User: My target is an RlpA-like double-psi beta-barrel domain-containing protein from an unclassified Candidatus Omnitrophota bacterium: MHEKVDAIFTSEVVKYGAASWYSESDPHINRHTANGEIFDDTAWTCASWEYPFGTFLEVTNIATWESVVCRVNDRGPAKRLGRRIDLTKSAFRQIGDLRKGLIQVRVISLKK

My starting nanobody is: QVQLVESGGGLVQAGGSLRLSCAASGSVSDIVNWGWYRQAPGKQREVVATSSLYGPDNYADSVKGRFTISRDNDKNTVDLQMNNLKPEDTADYYCRATMIPSSTGAGDYWGQGTQVTVSS

Here is the predicted structure of the unmutated complex.
């Protein structure tokens, strides 16, 4: 295997959509994430319906091409909201303005 | 823990070229994303170029066609070749590395910066 990561990605693992952030101060958020961890706003974790718990994702703001790596430990965003992924406040802040609430992102699953 | 160190900055005349380098040392795991950023006096830090393991390199509109990012995964380095430099490119330049977090470390690191001055 000369290039260990690029050879295994296809268009099916690259996804686009809106990302938002959530915080433990949000009254609609549980103290425990869906995988049972205590929610921690300072950790770079994310909520997704599309990836197994423990998956690392590269989440890239397509307006600036800035990226953050988050670990999936939760389920969401709520399906009625039409968003791809929610990040913790600390993770989102690395690639977007918290006051805007939504950014458009590319999501790539990383292999361990 | 990881340390990033930039080099290659300096004074250059408009139209000239510089090559910046950044090296990661310490407990370096696979670097997922490299970025070059810059900050001019009195301005916000802005992204200049990024390189992802899994996608194409990307550039700010103001530098496309003049700057080239390149990475060396074996040496854990990233370079920025800057050609046809303009006075507007004058700034402190910083490298950023994003990697999968470990149990003992964060996944995001910044260098201390290197100054680029482009004289007219």

How does it sit?

Reply: All the structures and outcomes here are model predictions, untested by experiment. Residues are numbered sequentially along each chain, with no antibody scheme.

The nanobody lies against the target's strands. Binder Asn33 in CDR1 and Ser52 in CDR2 hydrogen-bond to target Glu58, while binder Tyr54 rests on target Phe9, Ile108 and Leu110. CDR3 covers target Trp44, Phe56, Val68 and Val69, and its Arg96 bonds to the target's Ser67 backbone. Framework Tyr37 and Val47 meet target Glu66.

User: What does Val32→Leu/Ser52→Thr/Arg96→Leu/Ile100→Leu do?

Reply: Predicted affinity is far lower, so the start remains the running best. No reliable pose emerges, leaving no new contacts to inspect. Leucine at 96 cannot make arginine's side-chain hydrogen bond, but the other mutations also alter interface residues and may share the blame.

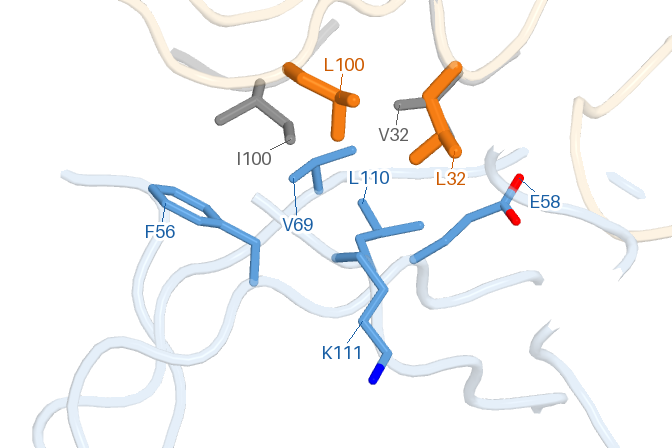
Ile100→Leu and Val32→Leu overlaid on the earlier pose near target Phe56, Glu58, Val69 and Leu110, with old side chains gray, new ones orange and target residues blue. In every panel, a dashed line is a polar contact in that particular model; the description keeps to bonds found in a majority of the models.

User: And Tyr54→Ser/Pro56→Asn/Thr98→Pro/Ile100→Met?

Reply: It is predicted to bind worse and is dropped. The pose shifts, and Ser54 trades tyrosine's hydrophobic contacts for a hydrogen bond to target Glu58. Pro98 leaves target Val68 and Val69 for Trp44, and binder Met100 and Val32 both lose target Leu110. Uncovering that nonpolar surface may be the cost.

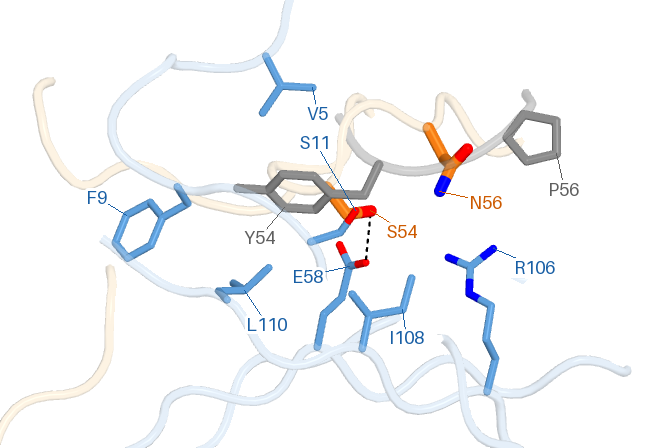
Tyr54→Ser and Pro56→Asn near target Phe9, Glu58, Ile108 and Leu110.

User: What about Ser52→Asn/Tyr54→His in CDR2?

Reply: This is a poorer predicted binder, so the start stays. In a shifted pose, Asn52 gives up target Glu58 to bond with Ser67 and the Trp65 backbone. His54 bonds to target Glu58 and Arg106 but loses Leu110. New hydrogen bonds need not pay, since polar groups must shed water to form them.

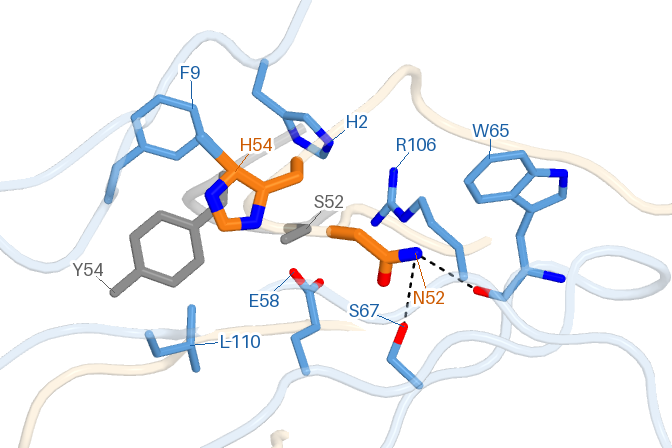
Tyr54→His and Ser52→Asn near target Glu58, Trp65, Ser67 and Leu110.

User: How does Asn58→Tyr fare?

Reply: The mutation is predicted to be beneficial and gives the new running best. Both side chains lie against target Trp65, but an aromatic ring probably covers the indole better than a small amide. The pose adjusts, with framework Tyr37 and Val47 gaining contacts to that tryptophan.

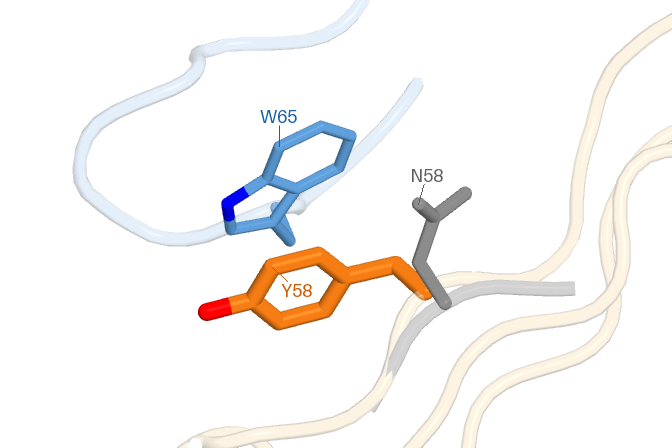
Asn58→Tyr beside target Trp65, with the old binder overlaid on the new pose.

User: On that design, what about Tyr54→Leu/Gly55→Ala/Thr98→Val?

Reply: Predicted affinity is higher, and all three carry forward. Leu54 leaves target Phe9, keeps Leu110 and adds Glu58 and Ile108, while Ala55 only grazes the surface. Val98 loses threonine's hydrogen bond to the target's Ser67 backbone but extends to Val69, and binder Arg96 takes up that backbone instead of its salt bridge to target Glu66. Aliphatic side chains plausibly suit these nonpolar patches, though no single mutation can be credited.

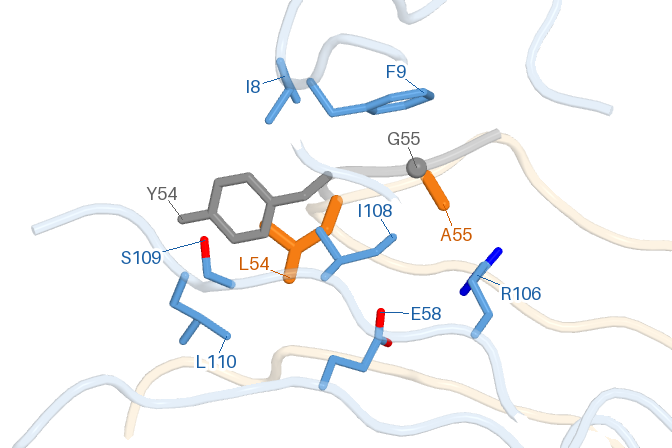
Tyr54→Leu and Gly55→Ala near target Phe9, Glu58, Ile108 and Leu110.

User: What happens with Ile100→Leu/Asp108→Gln in CDR3?

Reply: The pair is predicted to be neutral and is not kept. Leu100 holds target Phe56 but loses Leu110. Gln108 stays on target Trp44 and bonds to Gln94, whose backbone loses its bond to binder Arg96. The gains and losses may cancel.

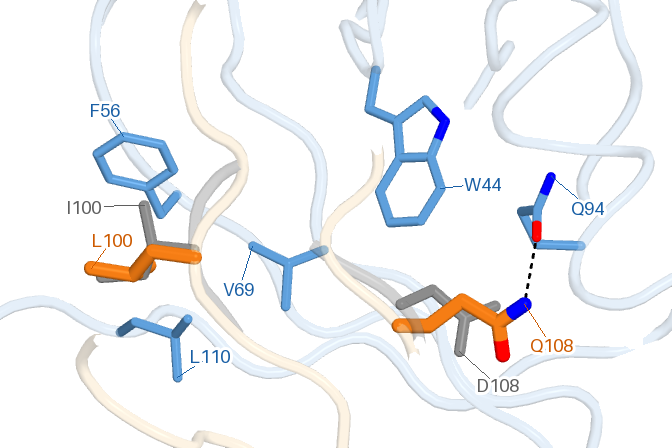
Ile100→Leu and Asp108→Gln near target Trp44, Phe56, Gln94 and Leu110.

User: And Asp30→Arg in CDR1?

Reply: Predicted affinity is about the same, so Asp30 stays. It has no stable contact here, whereas arginine reaches target Asp6 and bonds to the Val5 backbone. Such peripheral contacts probably compete poorly with water.

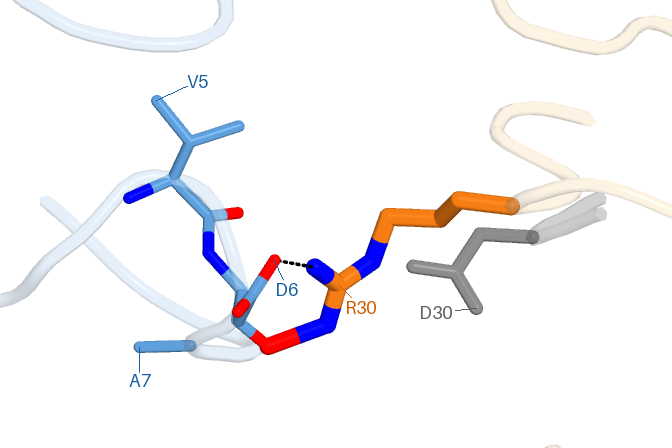
Asp30→Arg beside target Val5, Asp6 and Ala7.

User: What about Ala55→Val/Met99→Asp?

Reply: It is predicted to bind about as well, leaving the running best unchanged. Val55 settles on target Ile108, but binder Leu54 loses target Glu58 and binder Ile100 loses target Leu110. Binder position 99 only skims target Val69 either way, which may be why a charge is tolerated.

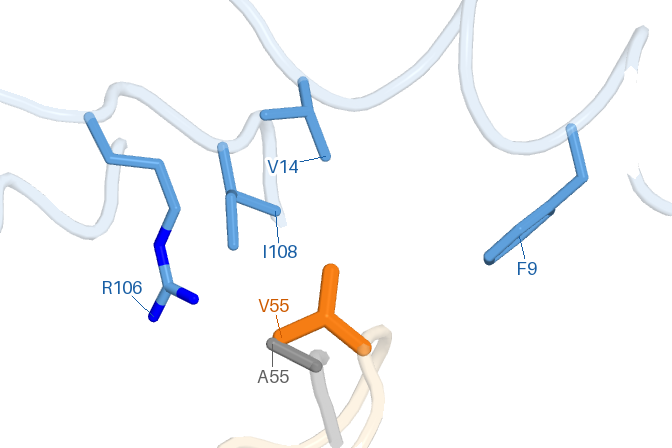
Ala55→Val near target Phe9, Arg106 and Ile108.

User: How about Leu53→Ile/Asp57→Ser?

Reply: These CDR2 mutations are predicted to be neutral and are set aside. Binder position 53 goes from brushing target Ile8 to brushing Phe9, and position 57 loses a faint contact with target His2. Little seems at stake in either.

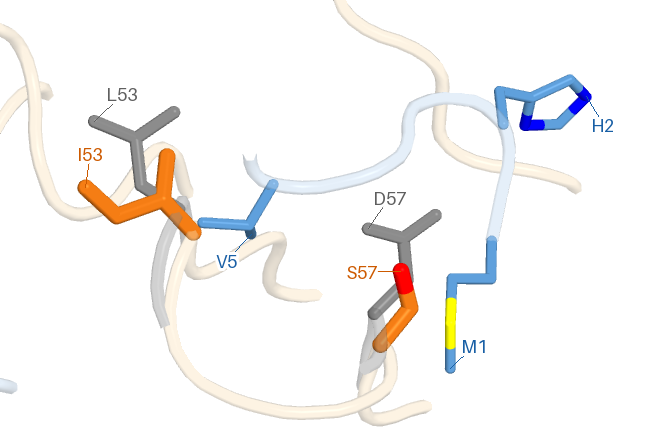
Leu53→Ile and Asp57→Ser near target Met1, His2 and Val5.

User: And Asp57→Pro?

Reply: Predicted affinity is essentially unchanged, and Asp57 remains. Proline also loses the marginal contact with target His2, suggesting that this position adds little to the interface.

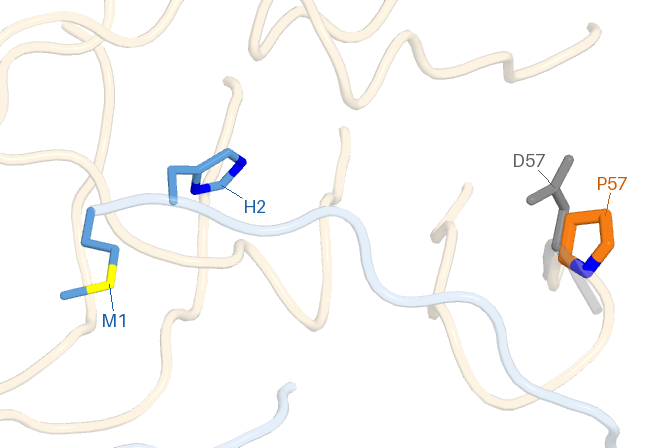
Asp57→Pro near target Met1 and His2.

User: What does Arg96→Gly do?

Reply: It is predicted to be strongly deleterious and is rejected. Arginine hydrogen-bonds to the target backbone at Ser67 and Gln94, while glycine makes no lasting contact. Binder Asn33 also loses its bond to target Ser67. This lone mutation suggests that the long hydrogen-bond donor anchors the interface, although glycine may also loosen the base of CDR3.

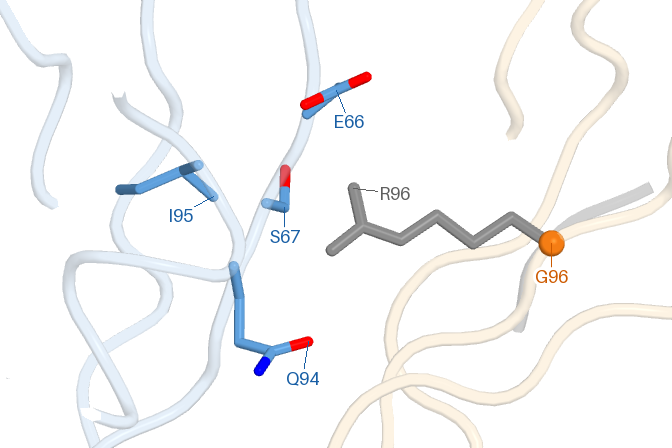
Arg96→Gly near target Glu66, Ser67 and Gln94.

User: And Ser52→Thr/Arg96→His?

Reply: The variant is a poorer predicted binder and is discarded. Thr52 preserves the hydrogen bond to target Glu58, but His96 loses arginine's bonds and finds no steady partner. Histidine's shorter reach is the likelier cause, though it is not isolated here.

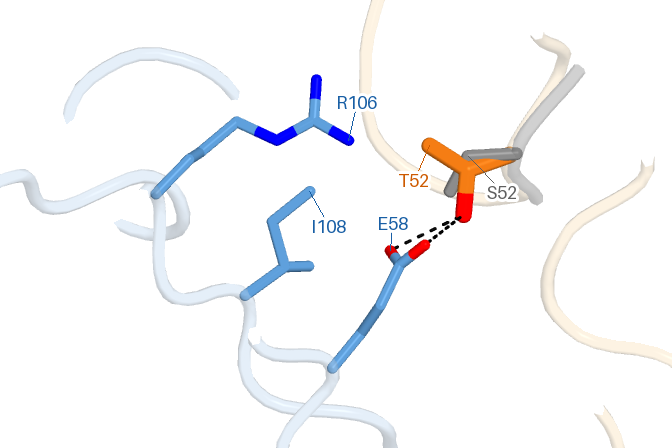
Ser52→Thr near target Glu58, Arg106 and Ile108.

User: What about Leu54→Glu/Pro56→Leu/Arg96→Met?

Reply: It is predicted to bind far worse, so the running best stands. Without a trustworthy pose, I can only reason from the old contacts. Glu54 would put a negative charge beside target Glu58, Ile108 and Leu110, and Met96 has length but no side-chain hydrogen-bond donor.

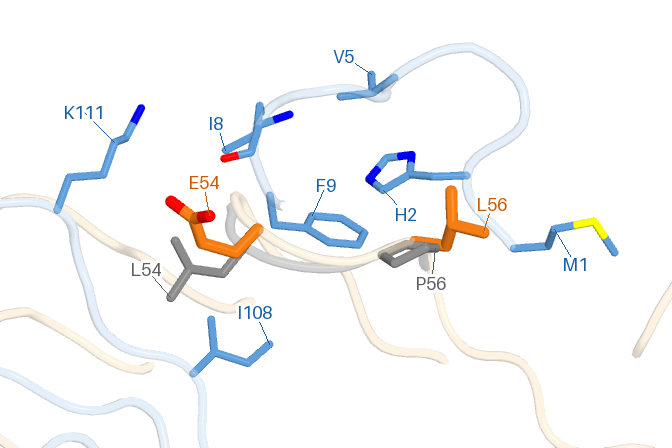
Leu54→Glu and Pro56→Leu overlaid on the earlier pose near target Met1, Ile8, Phe9 and Ile108.

User: How does Pro101→Leu/Gly105→Arg do in CDR3?

Reply: This is a better predicted binder and becomes the running best. Leu101 gives up proline's contacts with target Trp44, Phe56 and Val69, and Arg105 merely grazes target Phe56. The pose shifts, however, and binder Thr104 now rests on target Arg71 and bonds to it through its own backbone. A rearranged loop may explain the gain, as the new side chains' contacts do not.

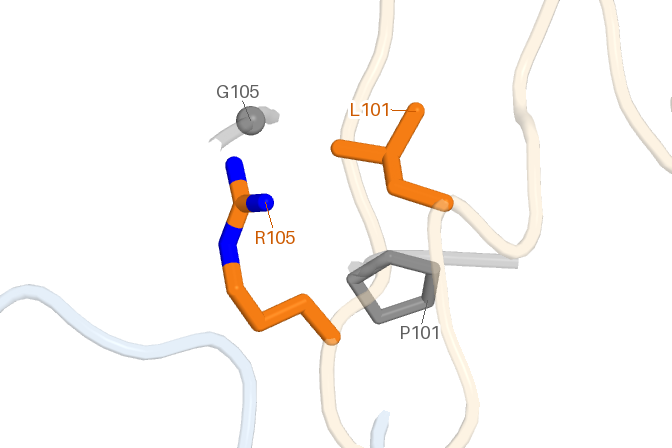
Pro101→Leu and Gly105→Arg, with the old binder overlaid on the new pose and no target residue close enough to draw.

User: And Leu54→Thr/Pro56→Asn/Val98→Trp/Ser103→Gln?

Reply: Predicted affinity is much lower, and none of these is kept. The model finds no dependable pose. Thr54 would offer target Ile108 and Leu110 less nonpolar surface, and Trp98 may be too bulky where valine meets target Val69, but these effects cannot be separated.

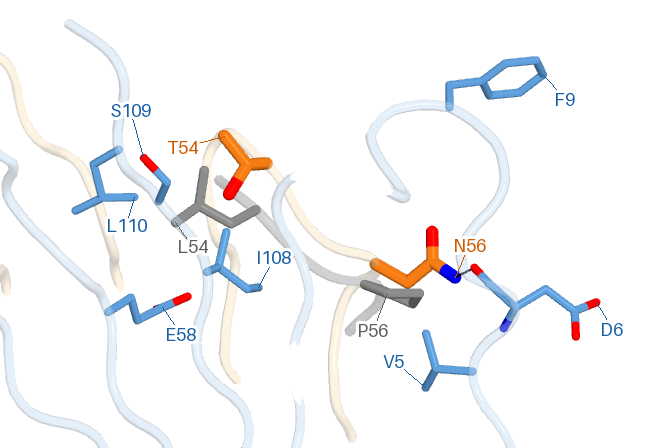
Leu54→Thr and Pro56→Asn near target Phe9, Glu58, Ile108 and Leu110.

User: What about Val28→Ile/Asp57→Pro/Ser103→Asp/Asp108→Gly?

Reply: The set is predicted to be beneficial, giving a new running best. Ile28 and Pro57 make no steady contact, Asp103 skims target Phe56 and Arg71 as serine does, and Gly108 largely lets go of target Trp44. Elsewhere, binder Asn33, Tyr37 and Ala55 settle onto target Ser67, Glu66 and Phe9 respectively, while binder Arg96 loses its Ser67 bond. The benefit may be indirect, and the contacts do not identify its source.

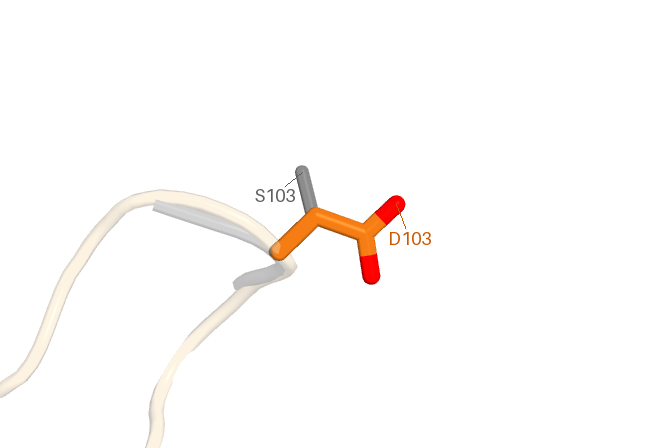
Ser103→Asp, with no target residue close enough to draw.

User: And Asp30→Glu/Leu54→Met?

Reply: The pair is predicted to be neutral and is not adopted. Glu30 loses the salt bridge that Asp30 now forms with target Lys111. Met54 keeps target Ile108 but loses Ile8 and Leu110. The contacts do not explain why this costs so little, though methionine preserves the position's nonpolar character.

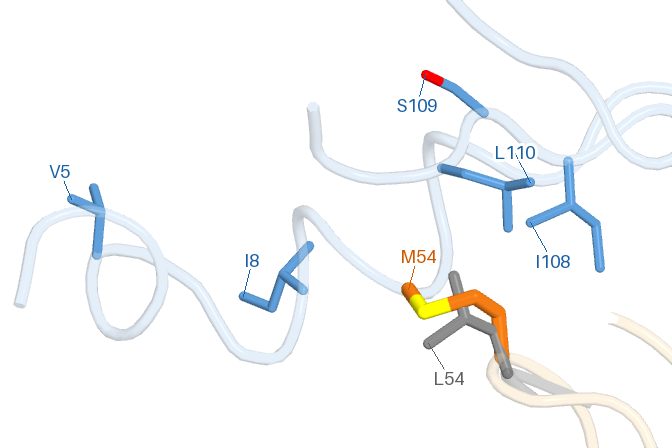
Leu54→Met near target Ile8, Ile108 and Leu110.

User: What happens with Asn33→Glu/Leu54→Met/Arg96→Ile?

Reply: It is predicted to bind far worse and is dropped. The nanobody adopts a different pose, with Glu33 salt-bridged to target Arg75, Met54 on target Trp49 and Ile96 on target Phe53. In the old pose, Glu33 would face the like-charged target Glu58, and Ile96 could not bond to target Gln94. Since Met54 is tolerated in the previous round, those two are the likelier causes.

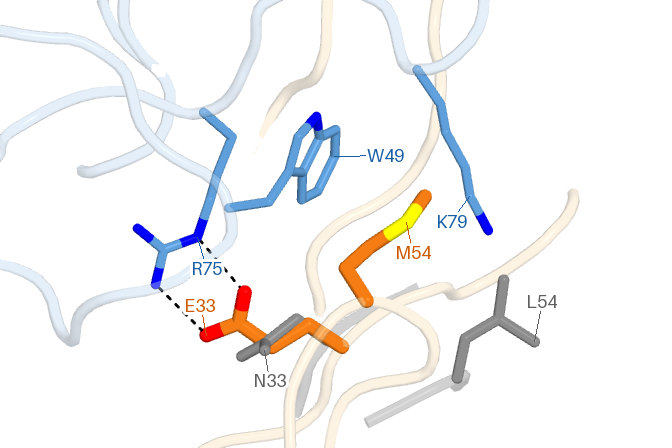
Leu54→Met and Asn33→Glu near target Trp49, Arg75 and Lys79, with the old binder overlaid on the new pose.

User: Which design comes out best overall?

Reply: The one carrying Val28→Ile/Tyr54→Leu/Gly55→Ala/Asp57→Pro/Asn58→Tyr/Thr98→Val/Pro101→Leu/Ser103→Asp/Gly105→Arg/Asp108→Gly. Its predicted affinity is far higher than the start's, and its interface is modelled with confidence.

Its sequence is: QVQLVESGGGLVQAGGSLRLSCAASGSISDIVNWGWYRQAPGKQREVVATSSLLAPPYYADSVKGRFTISRDNDKNTVDLQMNNLKPEDTADYYCRAVMILSDTRAGGYWGQGTQVTVSS

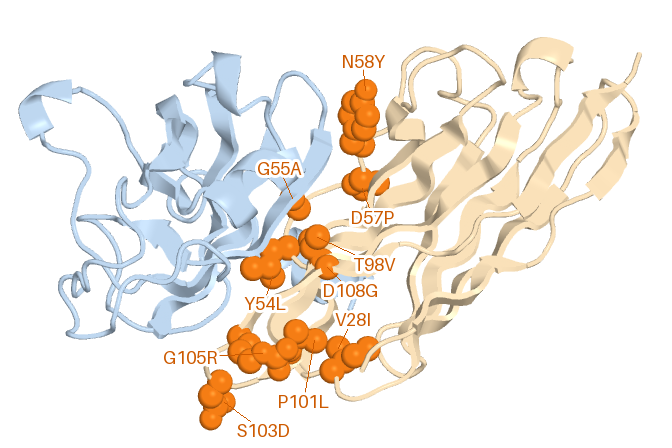
The final complex, with the target pale blue, the binder pale orange and side chains that differ from the start as orange spheres.

User: So what does this target want from a binder?

Reply: The predictions favor a few polar anchors surrounded by nonpolar packing. The clearest single-mutation evidence supports arginine at binder position 96, bonding to target Gln94, and tyrosine at binder position 58, against target Trp65. Binder Asn33 and Ser52 supply compact, uncharged hydrogen-bond partners for target Glu58.

Around them, the favored design has a hydrophobic residue at binder position 54 on target Ile108 and Leu110, with leucine and methionine both acceptable. Binder Val32, Val98, Ile100 and Ala106 cover the target's Trp44, Phe56, Val69 and Leu110 between them, and the binder's Thr104 backbone meets target Arg71. Binder positions 30 and 57 tolerate the changes tried.

The predictions chiefly disfavor replacing Arg96. They also argue against polar residues at binder position 54, an acid at 33, and proline or tryptophan at 98, though those appear only alongside other mutations.